Scientist: The target is the molybdopterin synthase sulfur carrier subunit from Actinomycetes.

Target sequence: MTRVSDKVTIQVRYFAGARAAAGIQEENIALPAGATVADAARAVSERHGEKLSGVLTACSFLLDGIAVRSPATRLSDGTQLDVLPPFAGG

Starting nanobody sequence: ELQLVESGGGLVQAGGSLTVSCAASGFTVDEYPMHWSRQAPGKERELVATINILNMISYADTVKGRFTISRDNAKNTLYLQMNSLKPEDTAMYYCARRITPYTRKLYWGQGTQVTVSG

Predicted complex (target, then binder):
């Protein structure tokens, strides 16, 4: 049964250059119910400034291990967002 | 078939403006991070602007405040609006898409020449 809530809380994990830019490995963020992955990216950019926002433009994202393919993808409470800078190999 | 076709280059006076375009086929421009790069004679290719699938944008410091990347999903086209052009902006401008979202390797277009005189 779907829980109706004002907020969703997600865990954000930062890898490689994104971790360096954010200054932390992981954090929880709370967002309004109905928030999307784009909203989460905006929130962490505002929290961590230009260093992270610049790196994020090069990143891909996983939501509970599944590739994010749309900024409109909705977040569920308790999900995990992985921030993955591209690797040099092919 | 995947294609990236740049157009809109030309000769422009310093201080002028120009918009270059990249028509994509074989994929939609909102599915991958998309890039503009440029290569001036005798120099290495330089990343100019990036827009990712979340619509987050970054610019090279040398173009911040003067260039604007955008895309039009209905036309499947990536744009670079270039204002306040300088002679040092003279270069071949390339549109690029990543081969996959997870790698730095890129598919490149053929490029369009921008020449800034004056």
């Amino acid at each position: 049964m779907t829980r109706v809530s004002d907020k969703v809380t997600i865990q954000v994990r930062y890898f490689a250059g994104a971790r360096a830019a954010a200054g932390i490995q992981e954090e929880n963020i709370a967002l309004p119910a109905g928030a999307t992955v784009a909203d989460a990216a905006r929130a962490v950019s505002e929290r961590h400034g230009e260093k992270l926002s610049g790196v994020l433009t090069a990143c891909s994202f996983l939501l509970d291990g599944i590739a994010v393919r749309s900024p409109a993808t909705r977040l569920s409470d308790g999900t995990q967002l992985d921030v993955l800078p591209p690797f040099a190999g092919g | 078939e995947l294609q990236l076709v740049e157009s809109g280059g030309g000769l422009v006076q310093a201080g002028g403006s120009l918009t270059v375009s990249c028509a994509a086929s074989g994929f939609t421009v909102d599915e991958y991070p998309m890039h503009w790069s440029r290569q001036a004679p005798g120099k290495e290719r330089e990343l100019v602007a990036t827009i990712n699938i979340l619509n987050m944008i970054s610019y090279a410091d040398t173009v911040k405040g003067r260039f604007t990347i955008s895309r039009d999903n209905a036309k499947n086209t990536l744009y670079l609006q270039m204002n306040s052009l300088k002679p040092e902006d003279t270069a071949m401008y390339y549109c690029a898409r990543r081969i996959t979202p997870y790698t730095r390797k890129l598919y490149w277009g053929q490029g369009t020449q921008v020449t800034v005189s004056g």

Colleague: Every structure and binding outcome here comes from prediction, not measurement.

Scientist: Numbering sequentially along each chain, the first trial is Arg104Gly in the binder's CDR3. The arginine lies against target Pro86 and Ala88. What happens without it?

Colleague: Predicted affinity hardly moves, so the start remains the parent sequence, the best so far. The variant cannot be placed reliably on the target, leaving no contacts to interpret.

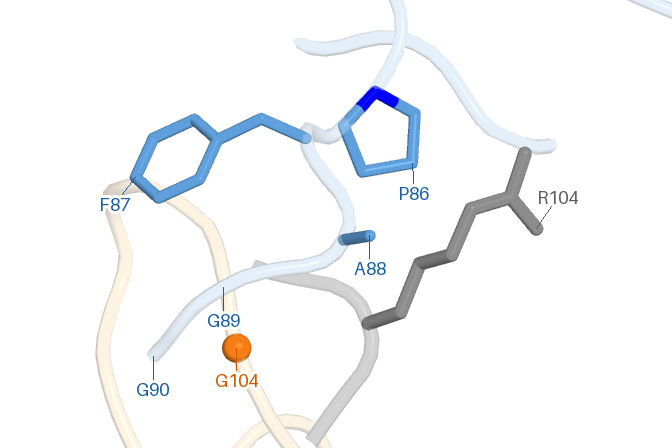
Arg104Gly overlaid on the earlier pose near target Pro86 and Ala88, with the old side chain gray, the new residue orange and target residues blue. Dashes in these pictures mark polar contacts in a single prediction; the text goes by what most predictions agree on, which may be fewer bonds.

Scientist: What about Ile53Val in CDR2, where the isoleucine rests on target Arg69?

Colleague: Predicted affinity rises, and the swap enters the parent sequence. Valine only grazes target Phe61, Val68, Ser70 and Pro71, but binder Glu31 gains a salt bridge to target Arg69. The smaller side chain may let those charges meet.

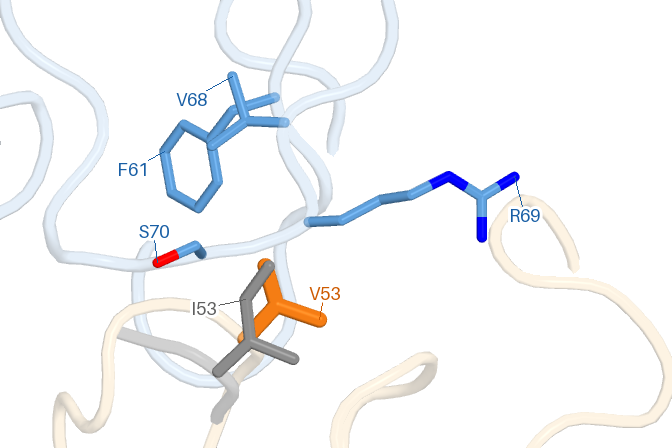
Ile53Val beside target Phe61, Val68, Arg69 and Ser70.

Scientist: Its CDR2 neighbor Leu54 nestles against target Val37, Phe61 and Pro71. How does Leu54Thr fare?

Colleague: Predicted affinity falls sharply, and no dependable pose emerges. Threonine is probably too short and polar for that hydrophobic patch.

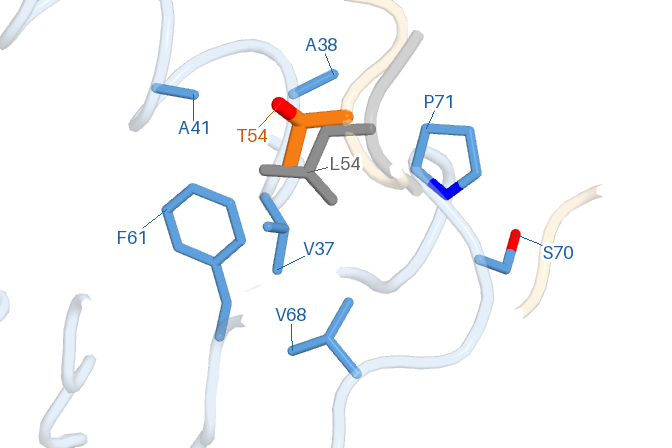
Leu54Thr among target Val37, Phe61 and Pro71.

Scientist: And Ile57Gln, at a CDR2 position that just brushes target Thr57?

Colleague: Predicted affinity holds steady, and isoleucine stays. Glutamine makes the same faint contact, suggesting that this side chain contributes little.

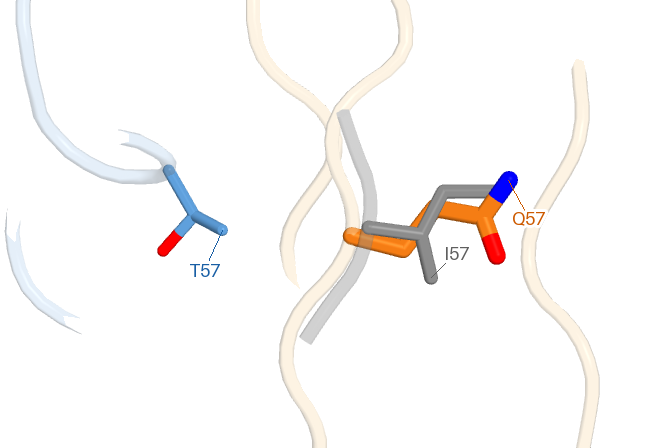
Binder Ile57Gln next to target Thr57.

Scientist: The next trial is Asp30Ser/Arg104Gly. Asp30 in CDR1 skims target Arg69, while Arg104 lies against target Pro86 and Ala88 and shares a backbone hydrogen bond with Phe87. What follows?

Colleague: A rise in predicted affinity, so both swaps join the parent sequence. Ser30 still skims target Arg69, which binder Glu31 now leans on, and Gly104 only grazes target Pro86 and Phe87. Binder Thr50, Met56 and Pro101 lose contacts with target Thr57, Ala41 and Ser60, respectively. These changes don't explain the gain, and this trial cannot assign it to either swap.

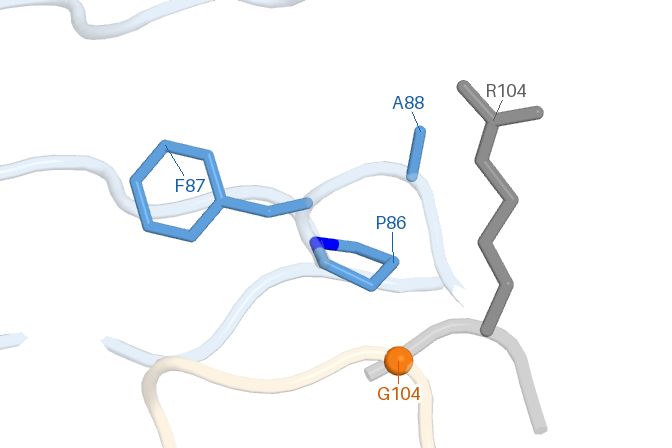
Arg104Gly near target Pro86, Phe87 and Ala88.

Scientist: What does Leu54Phe do where the leucine meets target Val37, Phe61 and Pro71?

Colleague: Predicted affinity falls. The ring keeps those partners and adds target Ala38, Ala41 and Val68, while binder Met56 and Pro101 recover their lost contacts. More contact need not mean a better fit, and the ring may be too bulky here.

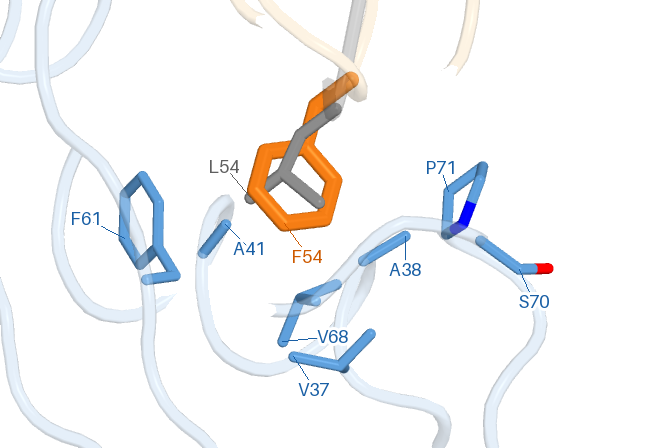
Leu54Phe among target Val37, Ala38, Ala41, Phe61, Val68 and Pro71.

Scientist: And Leu54Tyr, replacing the leucine on that same patch?

Colleague: The fall in predicted affinity is steep, with no trustworthy pose. Tyrosine probably adds the cost of burying a hydroxyl to the bulk of a ring.

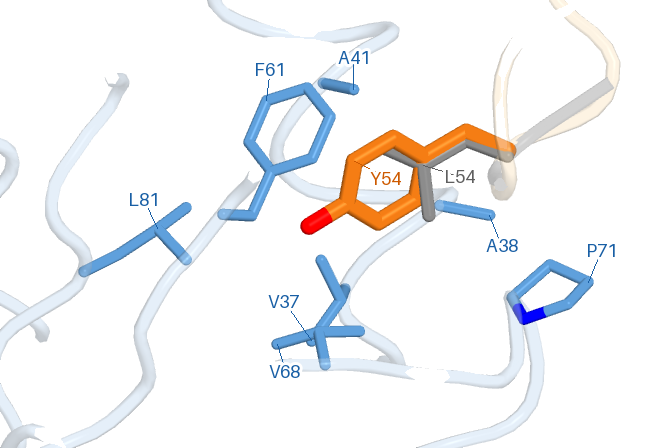
Leu54Tyr overlaid on the earlier pose near target Val37, Phe61 and Pro71.

Scientist: Leu54Ile keeps the size of the side chain facing target Val37, Phe61 and Pro71. How does it compare?

Colleague: Predicted affinity falls, so leucine stays. Isoleucine holds target Phe61 and Pro71 but misses Val37, although binder Thr50 and Tyr102 pick up target Thr57 and Phe87, respectively. Branching nearer the backbone seems to suit the patch less well.

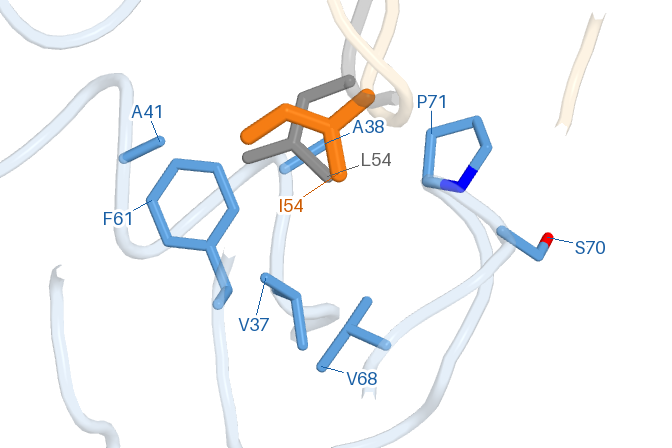
Leu54Ile with target Val37, Phe61 and Pro71.

Scientist: Next is Ser58Arg/Tyr102Phe. Ser58 in CDR2 touches and hydrogen-bonds to target Thr57, and Tyr102 in CDR3 rests on target Leu84. What is the result?

Colleague: Predicted affinity is about level, and neither swap is kept. Arg58 lacks the hydrogen bond but lies along target Gly54 and Thr57, and binder Thr50 also meets that threonine. Phe102 retains target Leu84. Gains and losses may cancel.

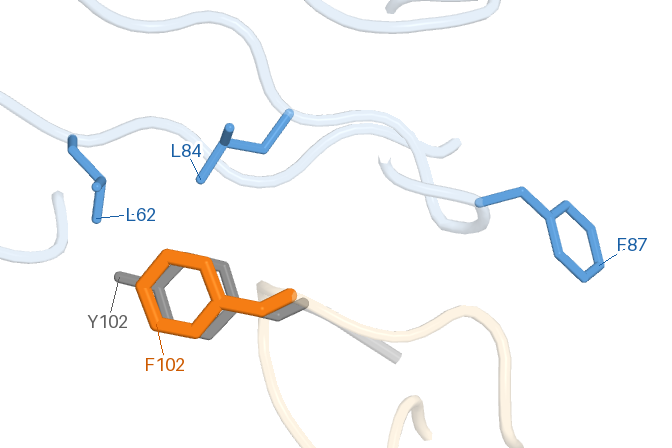
Tyr102Phe near target Leu62, Leu84 and Phe87.

Scientist: Binder Val53 now sits against target Arg69 and Ser70. What does the reversal Val53Ile do?

Colleague: It makes predicted affinity fall, so valine remains. Isoleucine contacts target Phe61, Val68 and Arg69, and binder His35 and Thr50 gain contacts around target Ala58, but binder Leu54 loses target Val37. Crowding is a possible reason, though the starting design kept that Val37 contact with isoleucine present.

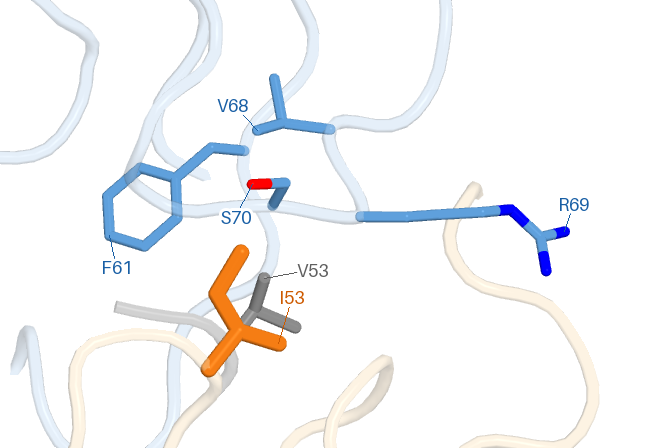
Val53Ile beside target Phe61, Val68, Arg69 and Ser70.

Scientist: How about Tyr102Ile, removing the ring that rests on target Leu84?

Colleague: Predicted affinity is essentially unchanged, and tyrosine stays. Isoleucine only brushes target Leu62 and Leu84. Meanwhile binder Pro33 meets target Ser60, and binder Arg98 gains hydrogen bonds to the backbone of target Leu84 and Pro85, perhaps compensating.

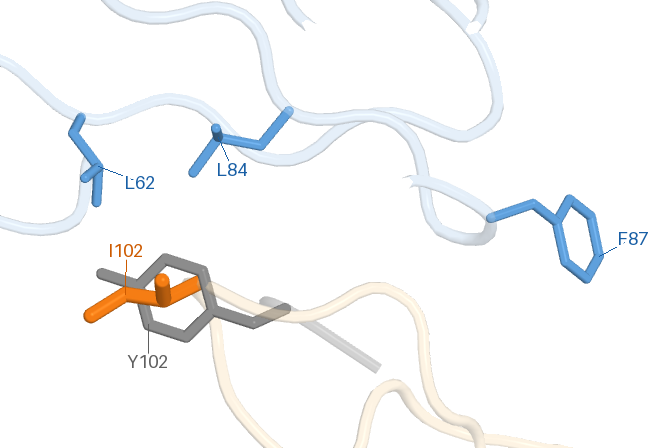
Tyr102Ile near target Leu62, Leu84 and Phe87.

Scientist: In CDR1, Pro33 lightly touches target Ala58, Cys59 and Ser60. What comes of Pro33Val?

Colleague: Predicted affinity rises sharply, making this the parent sequence. Valine touches the same residues just as lightly, while binder Arg98 gains hydrogen bonds to the backbone of target Leu84 and Pro85. Those also appeared with Tyr102Ile without a gain, so they are unlikely to be the whole explanation. Replacing proline may let the loop settle better while keeping the position nonpolar.

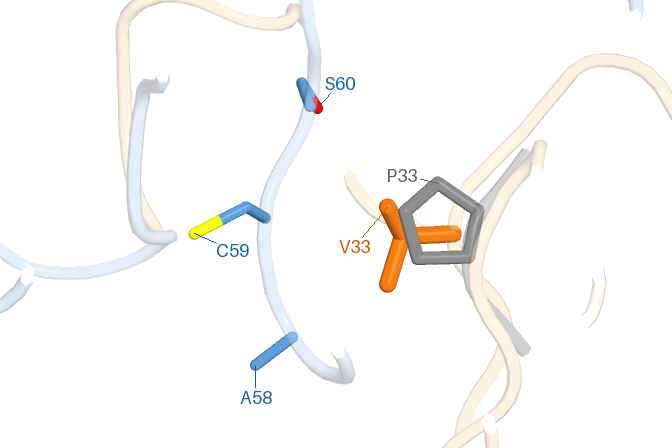
Pro33Val beside target Ala58, Cys59 and Ser60.

Scientist: Arg98 in CDR3 now bonds to the target backbone at Ala58, Leu84 and Pro85 and lies against Pro86. What does Arg98Gln give?

Colleague: A fall in predicted affinity. Glutamine trades all of that for a hydrogen bond to target Ser60. It probably lacks the reach and the spread of donors to bridge those backbone carbonyls.

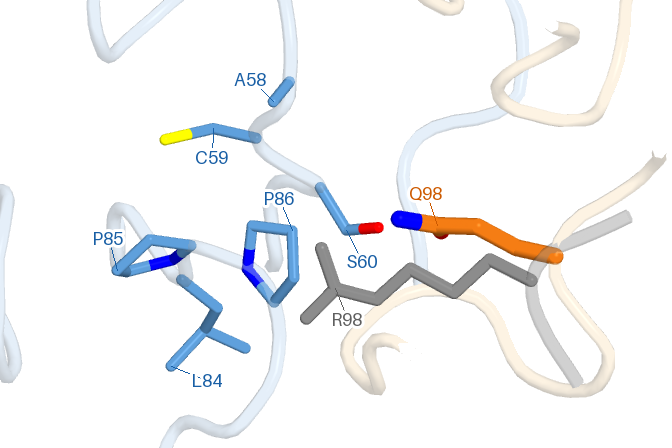
Arg98Gln with target Ala58, Ser60, Leu84, Pro85 and Pro86.

Scientist: Asn52 in CDR2 hydrogen-bonds to the backbone of target Leu56 and touches Thr57. What about Asn52Trp?

Colleague: Predicted affinity falls a long way, and the binder has no reliable placement. The large indole likely cannot fit where the small amide bonded.

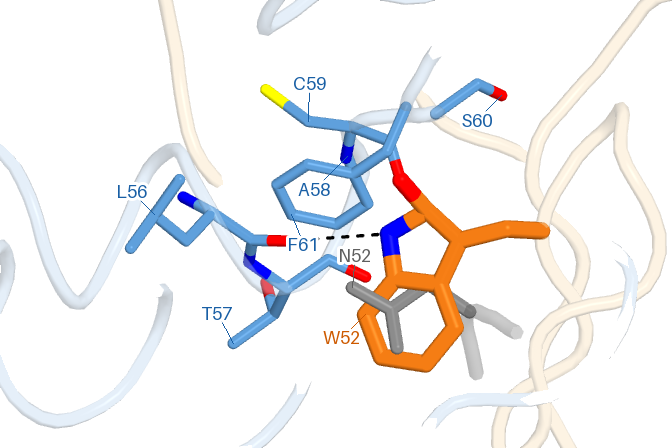
Asn52Trp near target Leu56, Thr57 and Phe61.

Scientist: How does Leu54Ser do, at the leucine's site on target Val37, Phe61 and Pro71?

Colleague: There is a large fall in predicted affinity, with no convincing pose. Like threonine, small polar serine presumably leaves the hydrophobic patch unfilled.

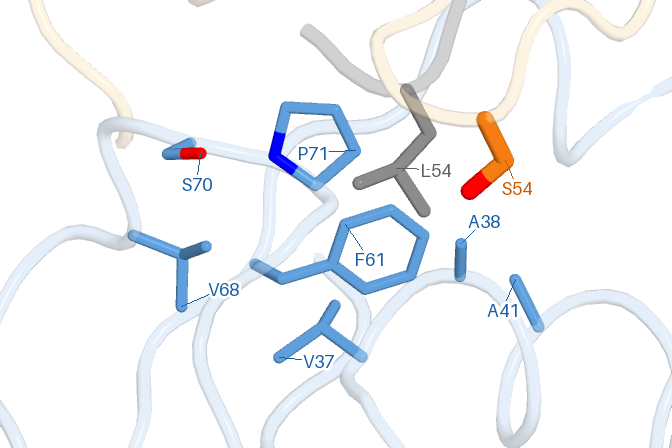
Leu54Ser among target Val37, Phe61 and Pro71.

Scientist: And Arg98Thr, replacing the arginine that bridges target Ala58, Leu84 and Pro85?

Colleague: Predicted affinity falls, so arginine is retained. Threonine makes no lasting target contact and is probably too short. Binder Pro101 gains a backbone hydrogen bond to target Ser60 and contact with Ala67, apparently too little to compensate.

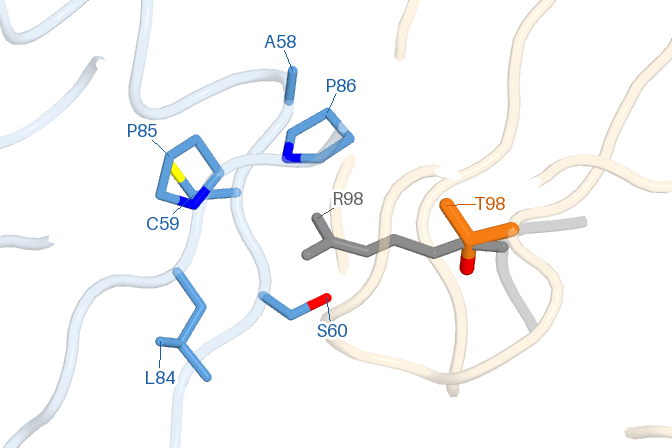
Arg98Thr with target Ala58, Ser60, Leu84 and Pro85.

Scientist: Binder Gly104 only grazes target Pro86 and Phe87. What happens with the reversal Gly104Arg?

Colleague: Predicted affinity falls, and glycine stays. Arginine lies against target Pro86, Phe87 and Ala88, and it and binder Tyr102 form backbone hydrogen bonds with Phe87. However, binder Arg98 loses its bonds to target Leu84 and Pro85, and binder Val53 loses target Ser70. The two arginines may favor competing loop arrangements. Glycine's advantage seems to depend on context, since it made no clear difference in the starting design.

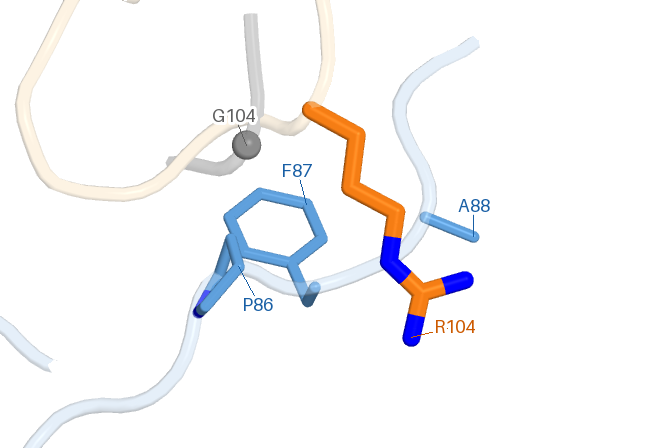
Gly104Arg near target Pro86, Phe87 and Ala88.

Scientist: What about Val33Thr, where the valine lightly touches target Ala58, Cys59 and Ser60?

Colleague: Predicted affinity falls steeply. Threonine skims target Thr57 and Cys59, binder Arg98 gains a hydrogen bond to target Ser60, and binder Val53 loses target Ser70. These shifts hardly explain so large an effect. Since threonine resembles valine in shape, its polarity is the likelier cause.

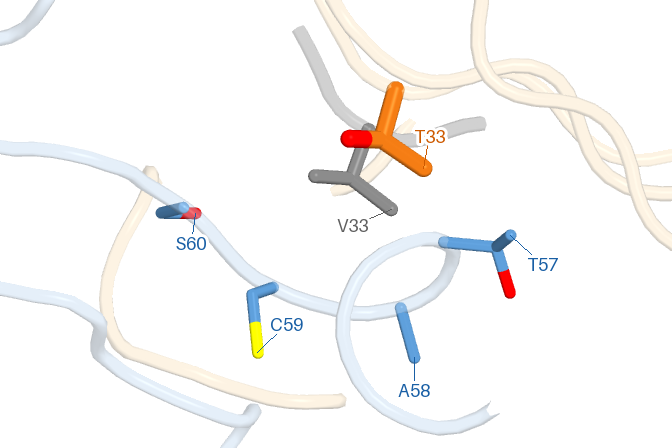
Val33Thr beside target Thr57, Ala58, Cys59 and Ser60.

Scientist: Which design is best overall?

Colleague: The one carrying Asp30Ser/Pro33Val/Ile53Val/Arg104Gly. Its predicted affinity is far above the start's, and its interface is modelled with confidence.

Final sequence: ELQLVESGGGLVQAGGSLTVSCAASGFTVSEYVMHWSRQAPGKERELVATINVLNMISYADTVKGRFTISRDNAKNTLYLQMNSLKPEDTAMYYCARRITPYTGKLYWGQGTQVTVSG

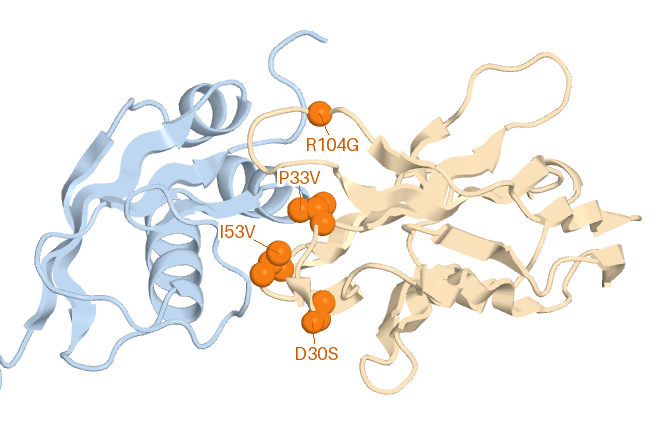
The final complex, with the target pale blue, the binder pale orange and side chains that differ from the start as orange spheres.

Scientist: So what does this target want from a binder?

Colleague: The predictions favor an interface carried by CDR2 and CDR3. Binder Leu54 fits target Val37, Phe61 and Pro71, with the compact Val53 beside it. Binder Asn52 offers a small amide to the backbone of target Leu56, and binder Arg98 reaches the target backbone at Ala58, Leu84 and Pro85. Around them, binder Met56 and Ser58 meet target Thr57, binder Glu31 meets target Arg69, and binder Pro101 and Tyr102 cover target Leu62.

Light contacts can matter too. Nonpolar valine is favored at binder position 33, and glycine at 104 in this background, while 57, 58 and 102 tolerate the swaps tried. The predictions argue against polar, aromatic or beta-branched residues at 54, tryptophan at 52, isoleucine at 53, shorter side chains at 98, and proline or threonine at 33.